# Substitutions in a minibinder against a DUF4251 domain-containing protein

The target is a DUF4251 domain-containing protein from Bacteroidota.

Target sequence: MITAISLRRLLLPVLLISSFTNLEAQSDTAVVRQQVEARKYTFIAQNAMPMRGRTVQLTSLYDLKITGDSVISALPYYGRAYSAPVNPSENGLNFTSVSFDYQVKYRKKRWEVSIKPKDVQRVSEMNLIIYSNGRASLQVTSNDRQPISFNGVLSSK

Starting binder sequence: QERRQRLQQEFRDAFQNMMRYFMEMAQDVAQDGGDPDDDEDFLRDQMQFMMQMFMQFMRREMRQEMERERQQQ

Predicted complex (target, then binder):
């Protein structure tokens, strides 16, 4: 038989746990939301998964920077090209875009960010998933190469 | 026919790569210890994200193969 005192004892711990979880989630969510909506953040790549070959662990600094009006990519590429690059020095995913479409959706505790450069020859789309805890995944679709993905973390720098 | 067989092998290899990467991710998540519900949601999201990339990869490979066939005519 459950008494009124027993019900209150069960409800108090649940409410406290919910409050702590909500506060922490809102803080993390608010920080990430501000970064994504302000278009001021850096994705730091920790590994690359090409369509061919093994996952590559990245020991050098490789990142994608969103700096308001610019997308600055300094990422490596591994995989097969459909055609030879026009400039051999552009074998990686190195570029700066100053004209791009930027779309954001927030759902299920994550941000889905689509970036479509208009002034870059080799990259047609970059898709980011960003979580409240700062984990992020990036997929890059190229016009002349197989797609590639990266896992990493978000930074405010 | 040889081209079709090569394309099928490419899709199998890419799918196996994707699954290997996912299984490594799932092991890392299980070892880190966290909320099992959040871990399950994360892994489901990652599988969906990887499947989207795989589907895009297959569409791109088929498009490239059809372009090669057109240029050979």

All structures here are computed, and every effect on binding is predicted rather than measured.

## R60Q

R60Q, in the binder's second helix, is expected to enhance affinity greatly over the starting design. R60 hydrogen-bonds to the backbone of target S142 and N143. Glutamine keeps the S142 bond and settles against target Y82, while elsewhere binder E10 loses its bond to target Q146 and binder D32 its salt bridge to target R135. A shorter, neutral side chain may suit a region that already carries target R80 and R145. This candidate becomes the running best.

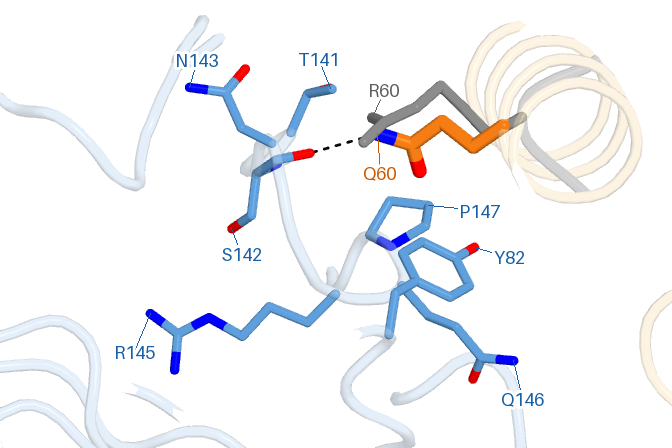
R60Q with the old side chain in gray, the new one in orange and target residues, including Y82, S142 and N143, in blue. Dashes in these pictures mark polar contacts in a single prediction; only those that persist from model to model count as bonds in the text.

## A14Q and F49Y

With A14Q in the first helix and F49Y in the second, predicted affinity decreases sharply. Q14 leans on target M51 and R52, where alanine only grazes M51. F49 lies across target strand residues N127, I129, S137, L138 and Q139, but tyrosine retains only N127 and Q139. The binder shifts, and its D45 loses a salt bridge to target R110. Poorer packing at binder position 49 is a plausible cause, though this candidate alone cannot separate the substitutions. Neither is kept.

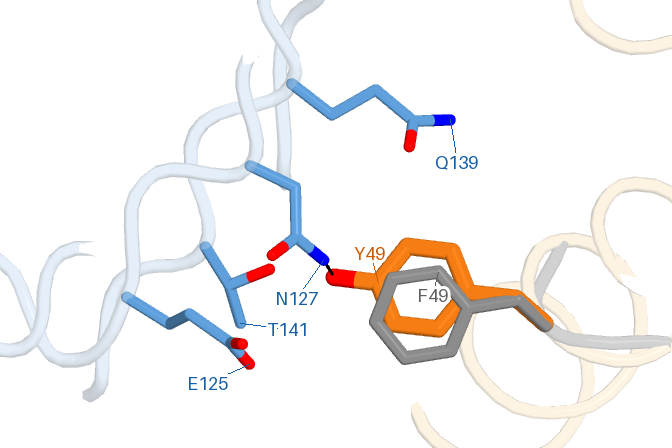
F49Y near target N127 and Q139, with the old binder laid onto the new pose.

## F54E and E61K

Pairing F54E with E61K, both in the second helix, is expected to reduce affinity substantially. Binder position 54 makes only glancing contact before and after. E61 forms a salt bridge with target R80 and hydrogen bonds with target Y82 and Q146, whereas lysine merely rests on Y82, and the binder adopts a different pose. Reversing the charge near R80 is probably unfavorable, but replacing a hydrophobic residue with an acid may also contribute. The running best is unchanged.

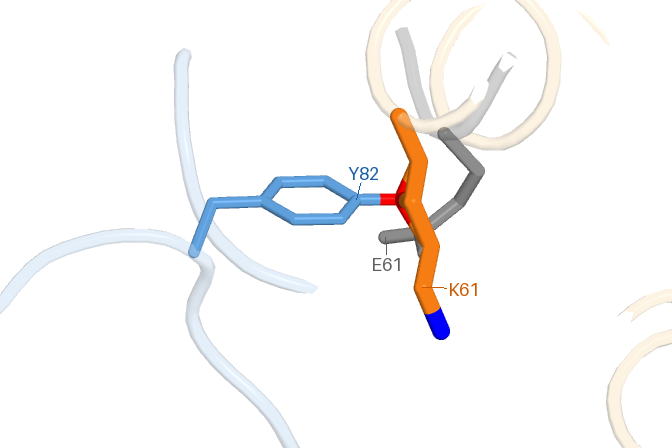
E61K beside target Y82, with the old binder superimposed on the new pose.

## M25N

Predicted affinity decreases with M25N in the first helix. Asparagine turns a faint contact with target N151 into a hydrogen bond. Elsewhere, binder D32 regains its salt bridge to target R135, while binder E61 loses its bond to target Q146. These contacts do not readily explain the decline, although asparagine generally supports a helix less well than methionine. M25 stays.

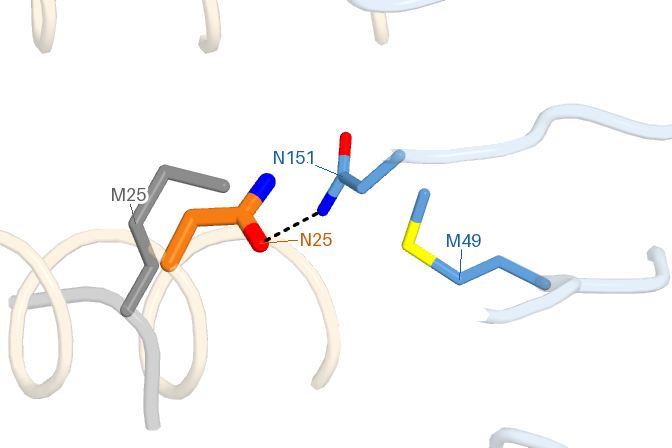
M25N alongside target M49 and N151.

## A14G

A14G, in the first helix, leaves predicted affinity about the same. Alanine and glycine both just brush target M51, so the methyl group appears to add little to the interface. The running best keeps A14.

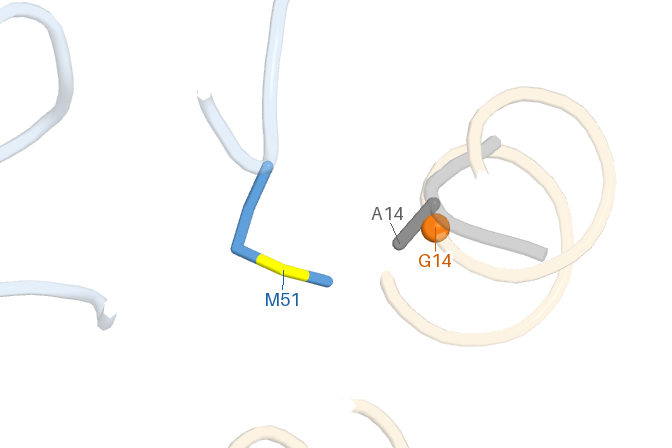
A14G next to target M51.

## Q46N

The second-helix substitution Q46N is expected to reduce affinity markedly. Both amides hydrogen-bond to target Y131, so the contacts leave the size of the loss unexplained. The shorter side chain might make that bond with poorer geometry or weaken the helix. Q46 is retained.

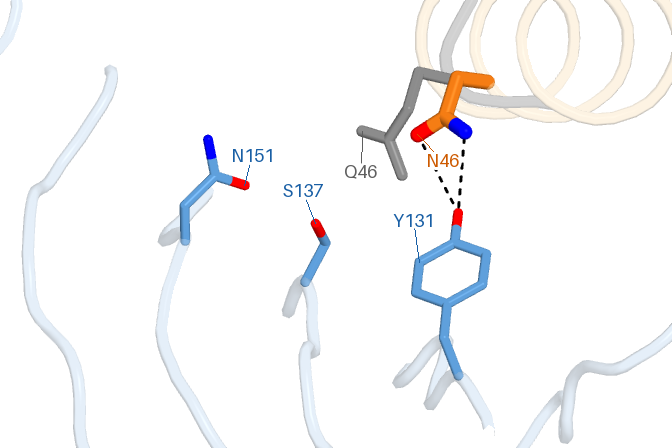
Q46N with target Y131, S137 and N151.

## E10K

Little change in predicted affinity follows E10K in the first helix. Glutamate forms a salt bridge with target R52, while lysine finds no lasting partner. Target R80 also loses both its salt bridge to binder E61 and its unfavorable proximity to binder R68, and binder Q60 gains a hydrogen bond to target Y82. These changes may offset one another, and the R52 pairing seems dispensable. The substitution is not carried forward.

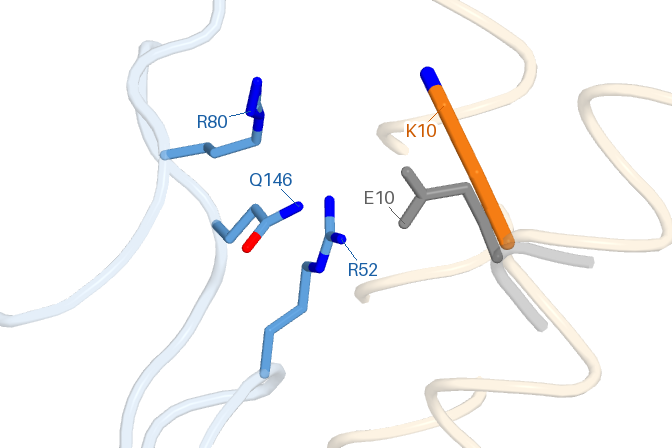
E10K among target R52, R80 and Q146.

## F42H

F42H, in the second helix, is expected to have little effect on affinity. Histidine preserves phenylalanine's contact with target Y131 and adds a hydrogen bond to it. Either ring appears adequate, perhaps because the new bond only repays the cost of drawing a polar group out of water. F42 remains in the running best.

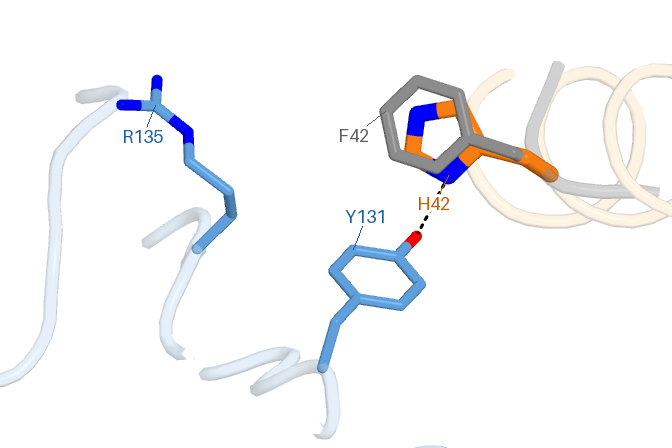
F42H beside target Y131 and R135.

## F49Y

On its own, F49Y brings a large decrease in predicted affinity. Tyrosine hydrogen-bonds to target N127 but gives up target I129, S137 and L138, along with the backbone hydrogen bond involving target Q139. The binder shifts, separating its D45 from target R110 and breaking the bond from its Q46 to target Y131.

The patch around target I129 seems to accommodate a polar hydroxyl poorly. This substitution is enough to account for the earlier loss alongside A14Q, and it is set aside.

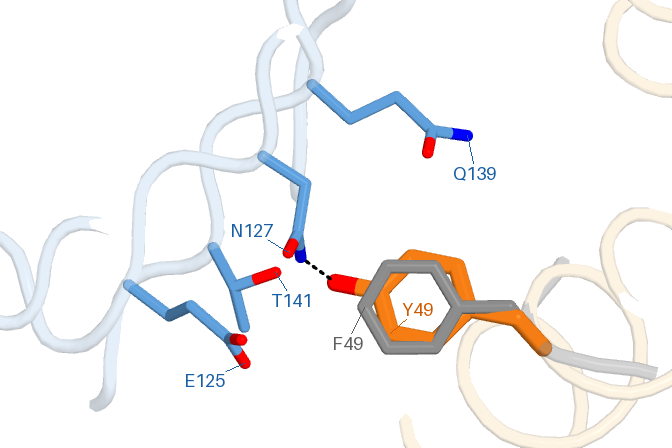
F49Y near target E125, N127, Q139 and T141, with the old binder overlaid on the new pose.

## F49H and F54L

Together, F49H and F54L in the second helix are expected to reduce affinity greatly. Histidine hydrogen-bonds to target Q139 but loses phenylalanine's broad packing across the strands. L54, like F54, only skims target M51. The pose shifts, pulling binder F42 off target Y131 and binder D45 off target R110. The resemblance to F49Y suggests that polarity at binder position 49 is the problem, though a contribution from F54L cannot be excluded. Both are dropped.

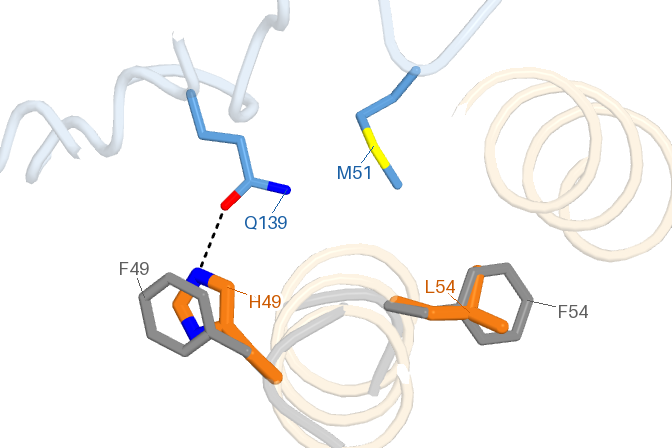
F49H and F54L with target M51 and Q139, the old binder being laid onto the new pose.

## Y21T

Predicted affinity holds roughly steady with Y21T in the first helix. Tyrosine lies against target M49 and T55 and hydrogen-bonds to target N151, while threonine keeps only the M49 contact. Tyrosine's additional interactions therefore seem to offer little net benefit. The running best stays as it is.

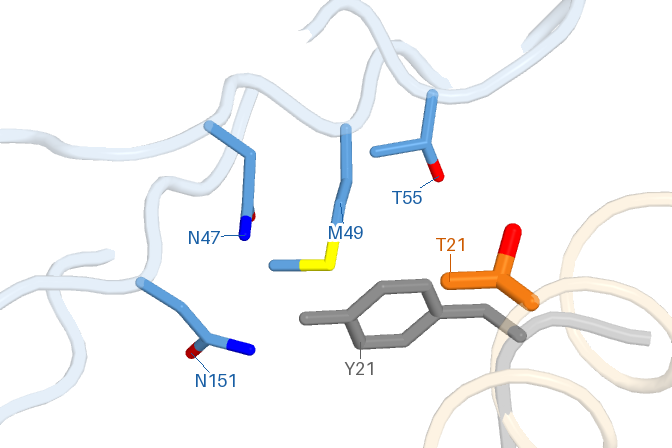
Y21T among target N47, M49, T55 and N151.

## N17Q

N17Q, in the first helix, is expected to reduce affinity. Asparagine hydrogen-bonds to the backbone of target loop residues P50, M51 and G53, but glutamine reaches only G53. Since both side chains end in an amide, the likely issue is placement: an extra methylene carries that group out of register with the loop. N17 is kept.

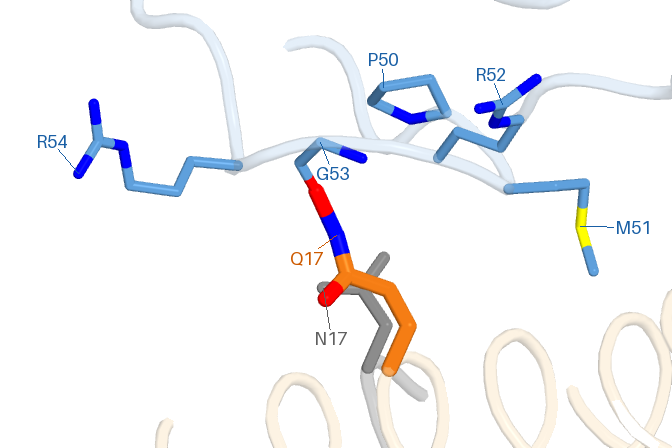
N17Q beside the target stretch from P50 to R54.

## N17A and M50A

Predicted affinity falls steeply when N17A in the first helix is combined with M50A in the second. A17 has no side-chain group to bond with the target loop and makes only slight contact with target M51. Binder position 50 loses a marginal contact with target Q139, and binder F49 comes away from target N127. Losing the loop bonds is a likely cause, consistent with N17Q, but the effects are not isolated. Neither substitution is adopted.

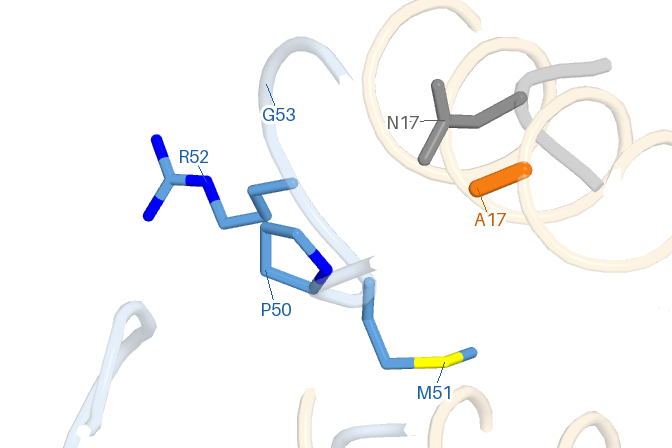
N17A with target P50, M51, R52 and G53.

## R20E

The first-helix charge reversal R20E leaves predicted affinity essentially unchanged. Arginine hydrogen-bonds to the backbone of target G53, whereas glutamate has no consistent contact. Binder N17 also loses its bonds to target P50 and M51, while binder E10 gains a bond to target Q146 and binder Y21 meets target N47. The gains may compensate, but the result cautions against explaining N17's importance by those bonds alone. R20 stays.

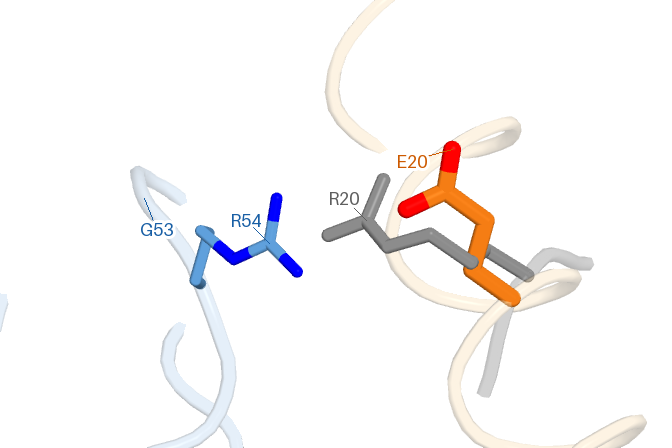
R20E near target G53 and R54.

## Y21H

Predicted affinity increases with Y21H in the first helix. Histidine keeps tyrosine's contacts with target M49 and T55 and adds target R54. It trades the bond to target N151 for hydrogen bonds to T55 and the backbone of target P50. Binder M25 also comes against target M49, and binder E10 bonds to target Q146.

Because threonine makes little difference here, smaller size alone is an unlikely explanation. A compact ring that can both donate and accept hydrogen bonds seems to match this loop. Y21H joins R60Q in the running best.

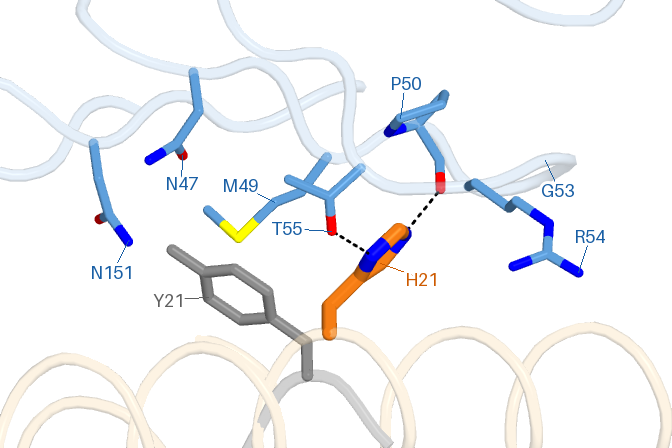
Y21H surrounded by target residues including M49, P50, R54 and T55.

## M18L and F49I

M18L in the first helix and F49I in the second are together expected to enhance affinity. Leucine rests on target M51, where M18 has no stable contact. Isoleucine covers less of the strands than phenylalanine but holds target I129 and Q139. Elsewhere, binder Q46 gains a bond to target N151 and binder Q60 to the backbone of target R145, while binder E10 and E61 lose theirs to target Q146.

Unlike tyrosine and histidine, isoleucine is wholly nonpolar, which may explain why it is accommodated. Neither substitution is tested alone, so the gain belongs to the pair, and both enter the running best.

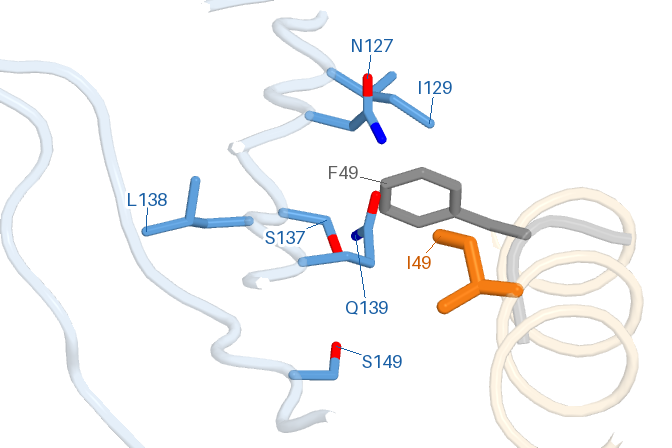
F49I with target residues including N127, I129, S137 and Q139.

## D41L

With D41L in the second helix, predicted affinity is about level with the running best. Aspartate has no persistent partner, whereas leucine lies against target R110 and Y131, and binder F42 gains contact with target N151. The contacts do not show why this added packing brings no clear benefit. D41 is retained.

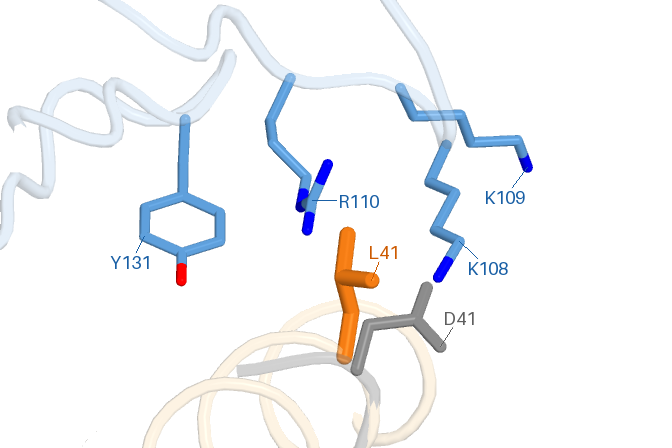
D41L near target K108, K109, R110 and Y131.

## D37E

D37E, in the second helix, is expected to leave affinity much as it is. Neither acid makes sustained contact with the target, so lengthening the side chain while preserving its charge probably changes little. The substitution is not taken up.

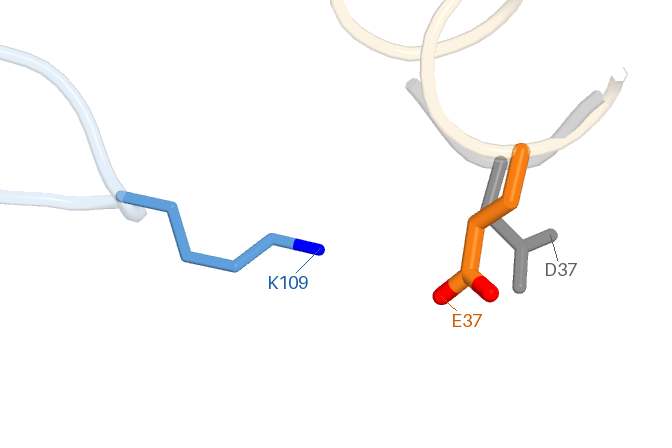
D37E with target K109.

## The design with M18L, Y21H, F49I and R60Q

The best design overall carries M18L, Y21H, F49I and R60Q. Its predicted affinity is far higher than that of the starting binder, and its interface is modeled with confidence.

Final binder sequence: QERRQRLQQEFRDAFQNLMRHFMEMAQDVAQDGGDPDDDEDFLRDQMQIMMQMFMQFMRQEMRQEMERERQQQ

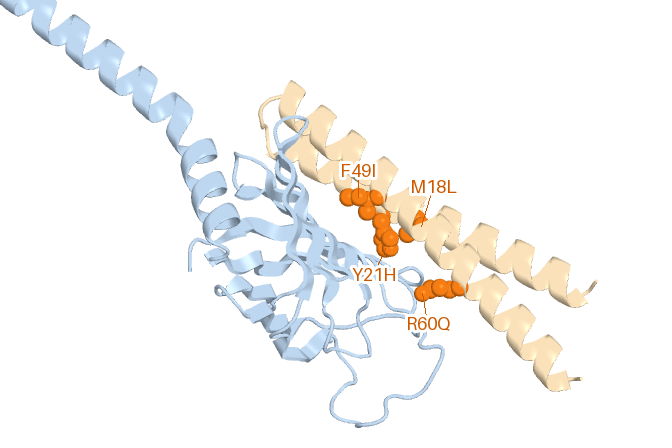
The whole final complex, with the target in pale blue, the binder in pale orange and side chains that differ from the start as orange spheres.

## What the predictions favor against this target

On the binder's first helix, the predictions favor precisely placed polar groups facing the target's P50 to T55 loop. Asparagine at binder position 17 and histidine at 21 both bond to its backbone, while nonpolar binder L18 and M25 cover target M51 and M49.

On the second helix, they favor a nonpolar side chain at position 49 over target I129, with isoleucine doing best in combination with binder L18. Glutamine is preferred to asparagine at binder position 46, where it finally bonds to target S137 and N151, and to arginine at 60, beside target Y82. The final model also places binder M53 and F57 against target M51 and pairs binder D45 and E61 with target R110 and R80, though no candidate tests these residues individually.

The predictions argue against polar rings at binder position 49, asparagine at 25 or 46, and glutamine at 17, as well as the combinations N17A with M50A and F54E with E61K. The single substitutions tried at binder positions 10, 14, 20, 37, 41 and 42 make little difference. An added hydrogen bond does not by itself raise predicted affinity, and the favored designs combine such bonds with nonpolar packing against the target's strands.